# Designing an antibody against a PD-(D/E)XK endonuclease-like domain-containing protein

Target sequence: MSIRHNCESSGCYIKKQTPDWGFLDNSFSGKIKISDMDGMVEANGHLLILEWKREGVAISDGQRIMFEKITTNSRITVYVIFGDPEYSIPKHIKIYKDGVIVNDKECAAENLKNYCTYWEKSVRELITDN

Starting antibody, with heavy and light chains each numbered sequentially: VH: QVQLVQSGAEVVKPGASVKVSCKASGYTFILSFIHWVRQAPGQGLEWIGSIEAVFGNSNYAQKFQGRATLTVDTSISTAYMELSRLRSDDTAVYYCTRTSFLDYLLMDVWGKGTTVTVSS VL: DIVMTQTPLSLSVTPGQPASISCKSSQSLDRGDGQATLSWYLQKPGQSPQSLIYKLSNRASGVPDRFSGSGSGTDFTLKISRVEAEDVGVYYCGQATDLPRTFGSGTKVEIK

All structures and binding effects described here are computed predictions, not laboratory measurements.

## The heavy CDR3 loop and its neighbors

The first design changed heavy tyrosine 104 to phenylalanine and light threonine 37 to proline. The tyrosine touched target Val102 and hydrogen-bonded through its backbone to target Asp98, while the threonine lay against target Val100. Predicted binding was reduced, and no reliable binding pose emerged. Either the lost hydroxyl or proline's backbone constraint could have been responsible.

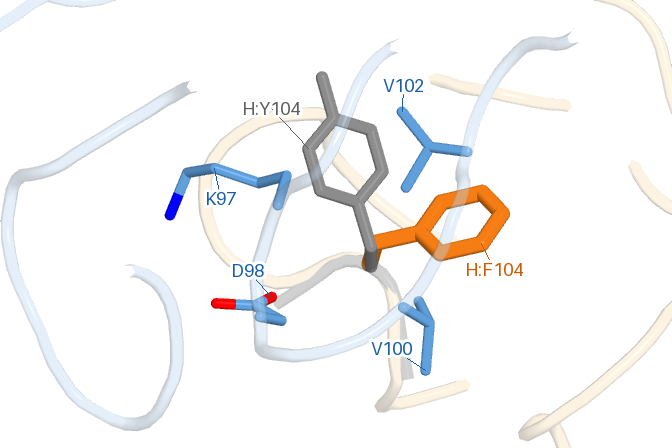
Heavy tyrosine 104 to phenylalanine, with the old side chain gray, the new one orange, and target Lys97, Asp98, Val100 and Val102 blue. Here and below, any dashes link polar atoms that lie close in one sampled model; a bond that most other predictions lack is treated as absent in the text.

Next came heavy serine 100 to arginine, at a position without lasting target contact. The calculation favored it, and it became the incumbent, the best design so far. Arginine made no consistent contact either, so the contacts left the gain unexplained.

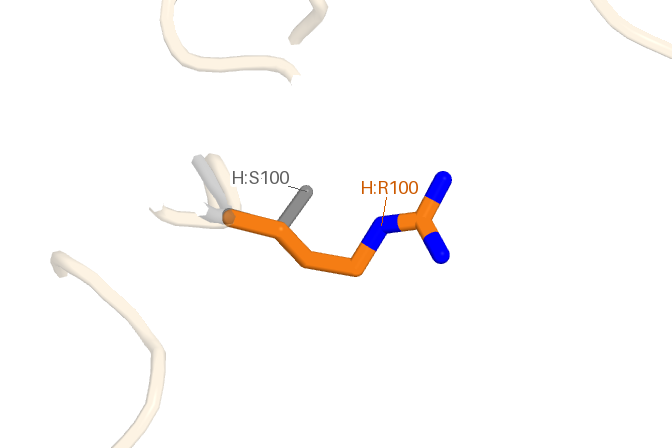
Heavy serine 100 to arginine, with no target residue near enough to draw.

Heavy phenylalanine 101 to glutamine was paired with light threonine 97 to leucine. The phenylalanine rested on target Thr77 and Tyr118, and the threonine grazed target Val100. Predicted affinity fell sharply, with no dependable placement of the antibody. Glutamine may have been too polar for its site, or leucine too bulky.

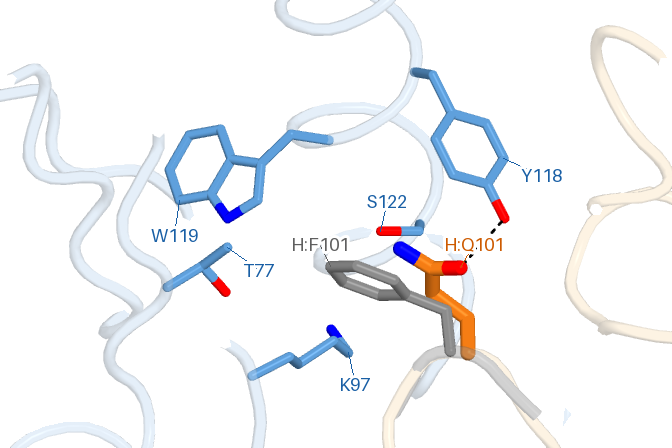
Heavy phenylalanine 101 to glutamine, near target Thr77, Tyr118 and Trp119.

## Heavy CDR1 and CDR2, with light CDR1

Heavy asparagine 59 to threonine altered a residue with no regular partner on the target. Predicted binding was essentially unchanged, and the incumbent stayed. Threonine also found no partner, suggesting that this position mattered little.

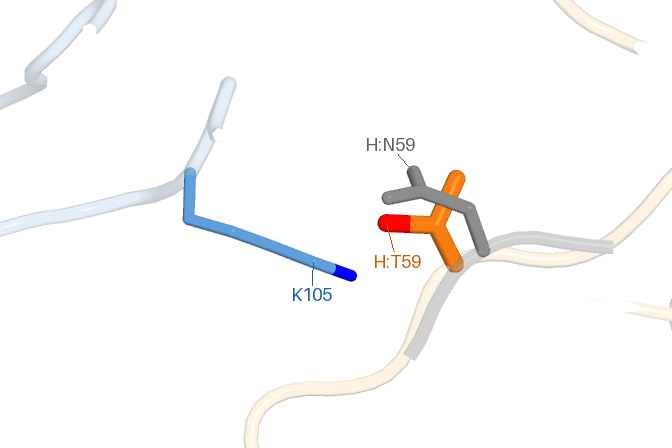
Heavy asparagine 59 to threonine, beside target Lys105.

Another design combined heavy serine 58 to threonine with light glycine 32 to serine. The incumbent's serine had no persistent target contact, and its glycine only brushed target Lys69. The pair was strongly disfavored by the calculation, and the pose became uncertain. Glycine permits backbone shapes that other residues resist, which the light loop may have needed.

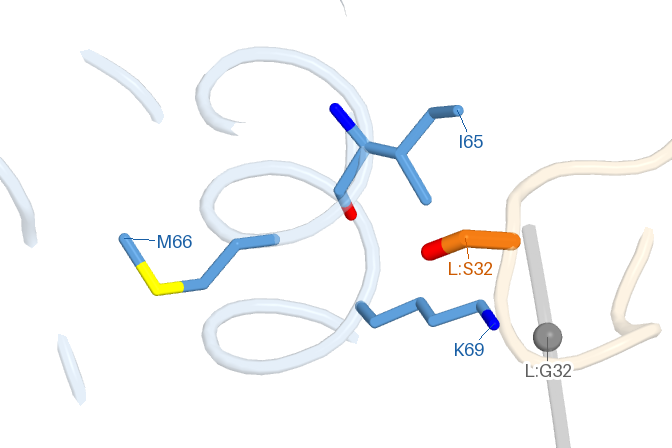
Light glycine 32 to serine, overlaid on the earlier design's pose, near target Ile65, Met66 and Lys69.

Heavy leucine 31, nestled against target Tyr118 and Ser122, was changed to asparagine, and light glycine 32, at the edge of target Lys69, to glutamine. This design was expected to be a much weaker binder, and it had no trustworthy pose. Removing a nonpolar contact from the target's helix was a plausible cost, though the glycine was also lost.

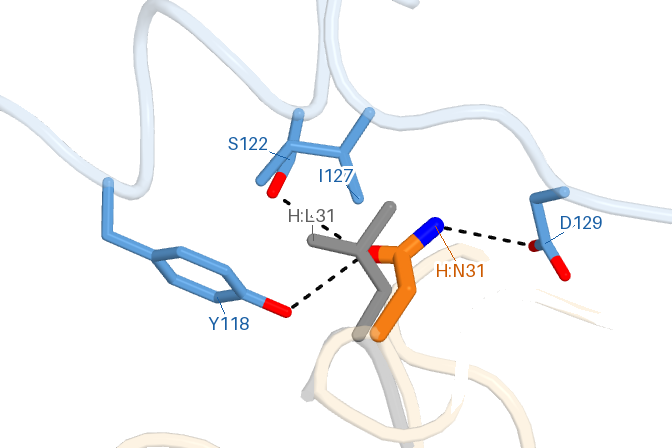
Heavy leucine 31 to asparagine, near target Tyr118 and Ser122.

Heavy phenylalanine 55 to glutamate came with light aspartate 33 to glutamate. The ring had covered target Asn114, Tyr115 and Tyr118, whereas the aspartate had no stable contact. Predicted affinity increased, making this the incumbent. Heavy Glu55 still leaned on target Tyr115 and now hydrogen-bonded to target Asn111 and Asn114, whose amides are natural partners for a carboxylate. Light Glu33 remained unengaged, so the heavy replacement seemed the likelier cause.

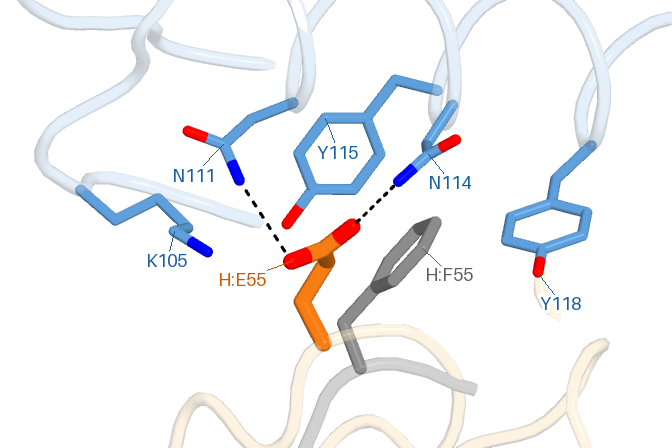
Heavy phenylalanine 55 to glutamate, among target Asn111, Asn114 and Tyr115.

## Heavy CDR3 and the target's strands

The following design took heavy phenylalanine 101 to valine and light threonine 37 to isoleucine. In this incumbent, the phenylalanine lay on target Ile95 and Trp119, and the threonine skimmed target Asp98 and Val100. Together the replacements were predicted to strengthen binding, and both were kept. Heavy Val101 only grazed target Lys97 and Ser122, so the ring was evidently dispensable. Light Ile37 settled against target Val100, a nonpolar match that may have helped.

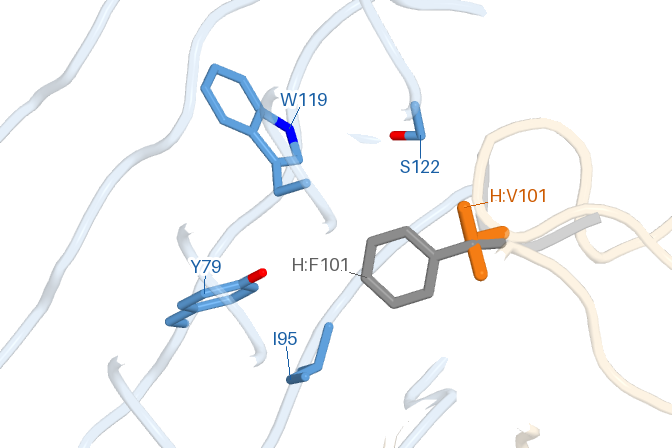
Heavy phenylalanine 101 to valine, near target Ile95, Trp119 and Ser122.

Heavy leucine 102 to phenylalanine was tried with light alanine 96 to arginine. The leucine fitted against target Ser122, Val123 and Leu126, and the alanine just reached target Val100. Predicted binding was greatly reduced. Heavy Phe102 kept target Leu126 and made a backbone hydrogen bond to target Lys97, but left Ser122 and Val123. Light Arg96 met target Val100 and bonded to the backbone of target Ile101. The added bulk may have displaced the antibody, despite new salt bridges elsewhere.

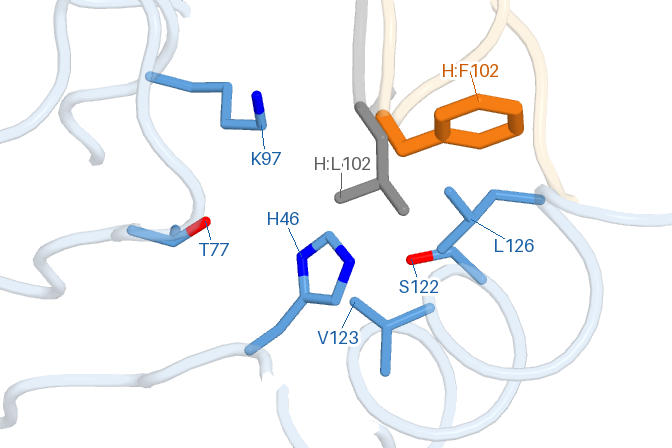
Heavy leucine 102 to phenylalanine, near target Lys97, Ser122, Val123 and Leu126.

Two heavy replacements followed: valine 54 to leucine and aspartate 103 to asparagine. The valine touched target Tyr115 and Tyr118, while the aspartate sat close to the similarly charged target Asp98. This design was expected to be a stronger binder and became the incumbent. Heavy Leu54 retained both tyrosines, and neutral heavy Asn103 made only glancing contact with target Asp98, plausibly relieving repulsion. A salt bridge also appeared between heavy Glu55 and target Lys105.

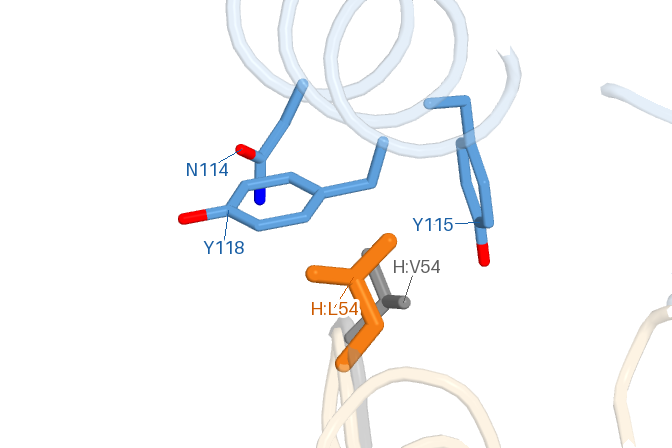
Heavy valine 54 to leucine, beside target Asn114, Tyr115 and Tyr118.

## The CDR1 loops and the target's helices

Heavy threonine 28, hydrogen-bonded to target Glu125, was changed to proline, and light isoleucine 37, resting on target Val100, to valine. Predicted affinity hardly moved, so neither was adopted. Light Val37 preserved its contact. Heavy Pro28 met target Ile127 instead, and the neighboring backbone bonded to target Asp129, perhaps offsetting the lost hydrogen bond.

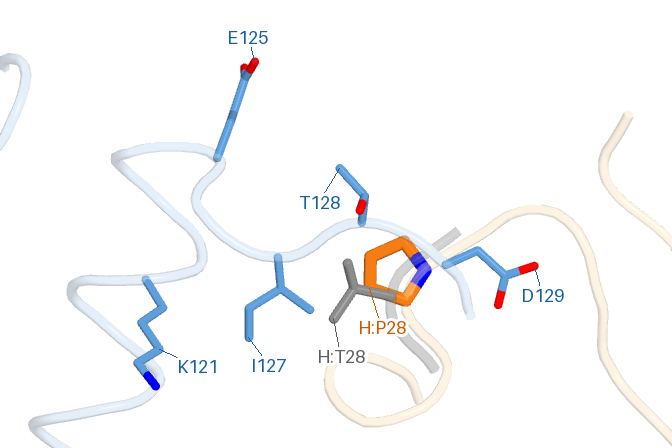
Heavy threonine 28 to proline, near target Glu125, Ile127 and Asp129.

Heavy phenylalanine 33 to threonine was combined with light glycine 32 to glutamine. The ring had contacted target Val102, and the glycine had lightly touched target Lys69. The combination was predicted to weaken binding. Light Gln32 reached target Lys69 and Thr72, bonding to the lysine's backbone, but heavy Thr33 lost hold of the target, and heavy Glu55 lost its salt bridge. Those losses, or strain from replacing glycine, probably outweighed the gains.

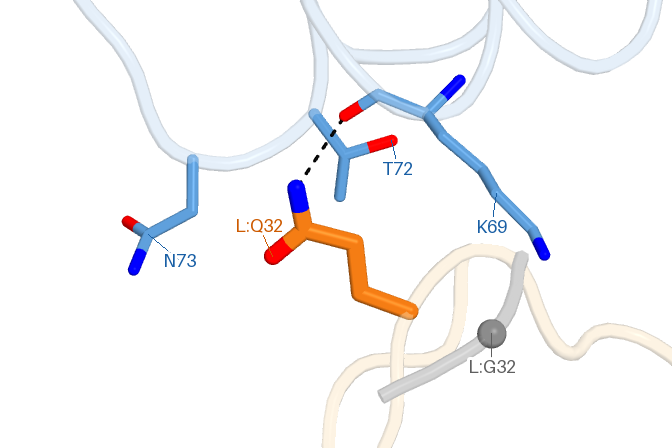
Light glycine 32 to glutamine, beside target Lys69, Thr72 and Asn73.

Heavy leucine 102 to phenylalanine returned, now with light arginine 31 to valine. The leucine touched target Ser122 and Val123. The arginine formed a salt bridge with target Glu68, lay along Thr72 and bonded to the backbone of Gly99. Predicted affinity decreased steeply. Light Val31, short and uncharged, retained only a contact with target Gly99, while heavy Phe102 again favored target Leu126 over Ser122 and Val123. Both changes likely contributed.

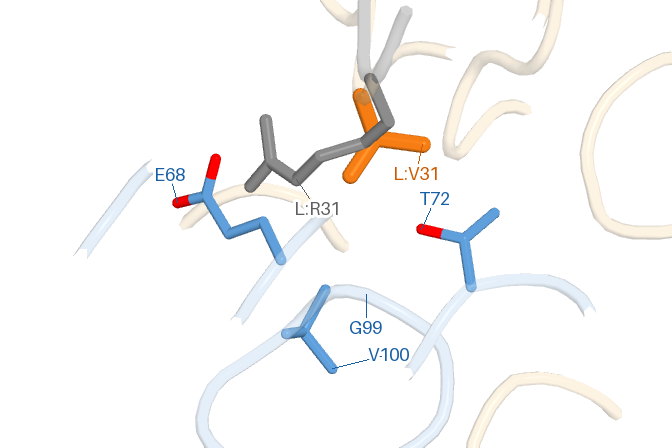
Light arginine 31 to valine, near target Glu68, Thr72 and Gly99.

Heavy isoleucine 30 to proline was joined by light proline 100 to leucine. The isoleucine lay against target Tyr118, and the proline had no sustained target contact. Predicted binding was improved, and both replacements were retained. Heavy Pro30 stayed on target Tyr118, while light Leu100 remained unengaged. Nearby, heavy Thr28 gained contact with target Lys121, and heavy Leu31 with target Glu125. The new proline may have steadied this loop, although its effect was not isolated.

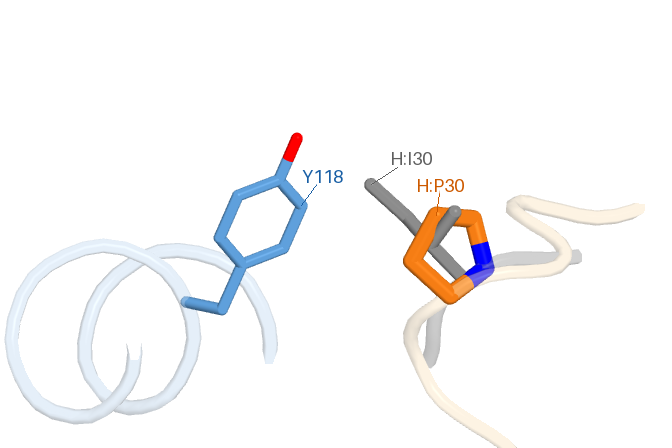
Heavy isoleucine 30 to proline, against target Tyr118.

## The whole interface

That design was the best overall, with a confidently modelled interface and far stronger predicted binding than the start. It carried heavy Pro30, Leu54, Glu55, Arg100, Val101 and Asn103, plus light Glu33, Ile37 and Leu100.

Final sequence: VH: QVQLVQSGAEVVKPGASVKVSCKASGYTFPLSFIHWVRQAPGQGLEWIGSIEALEGNSNYAQKFQGRATLTVDTSISTAYMELSRLRSDDTAVYYCTRTRVLNYLLMDVWGKGTTVTVSS VL: DIVMTQTPLSLSVTPGQPASISCKSSQSLDRGEGQAILSWYLQKPGQSPQSLIYKLSNRASGVPDRFSGSGSGTDFTLKISRVEAEDVGVYYCGQATDLLRTFGSGTKVEIK

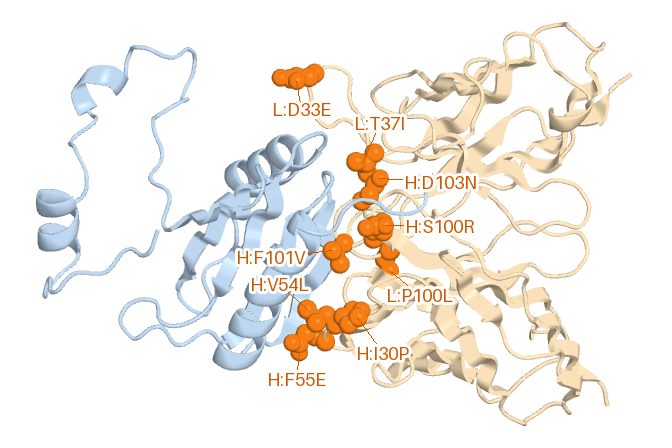
The final complex, with the target pale blue, the antibody pale orange and side chains differing from the start as orange spheres.

Along the target helix bearing Tyr115, Tyr118 and Val123, the predictions favored nonpolar, nonaromatic side chains: heavy Pro30, Leu31, Leu54 and Leu102. They also favored hydrogen-bonding partners beside them, with heavy Glu55 facing target Asn111 and Asn114, and heavy Glu52 facing target Asn103 and Tyr115.

On the target strand from Val100 to Asp104, the favored design placed heavy Phe33 and Tyr104 and light Ile37 and Leu99, all offering nonpolar surface. It met the target's acids with positive charge, light Arg31 at Glu68 and light Lys55 at Asp98, and kept heavy position 103 neutral.

The calculations disfavored every design that replaced light Gly32 or put phenylalanine at heavy 102. Designs with polar residues at heavy 31, 33 or 101, proline at light 37, or valine at light 31 also fared worse. All of these came in pairs, so they are cautions rather than individual verdicts.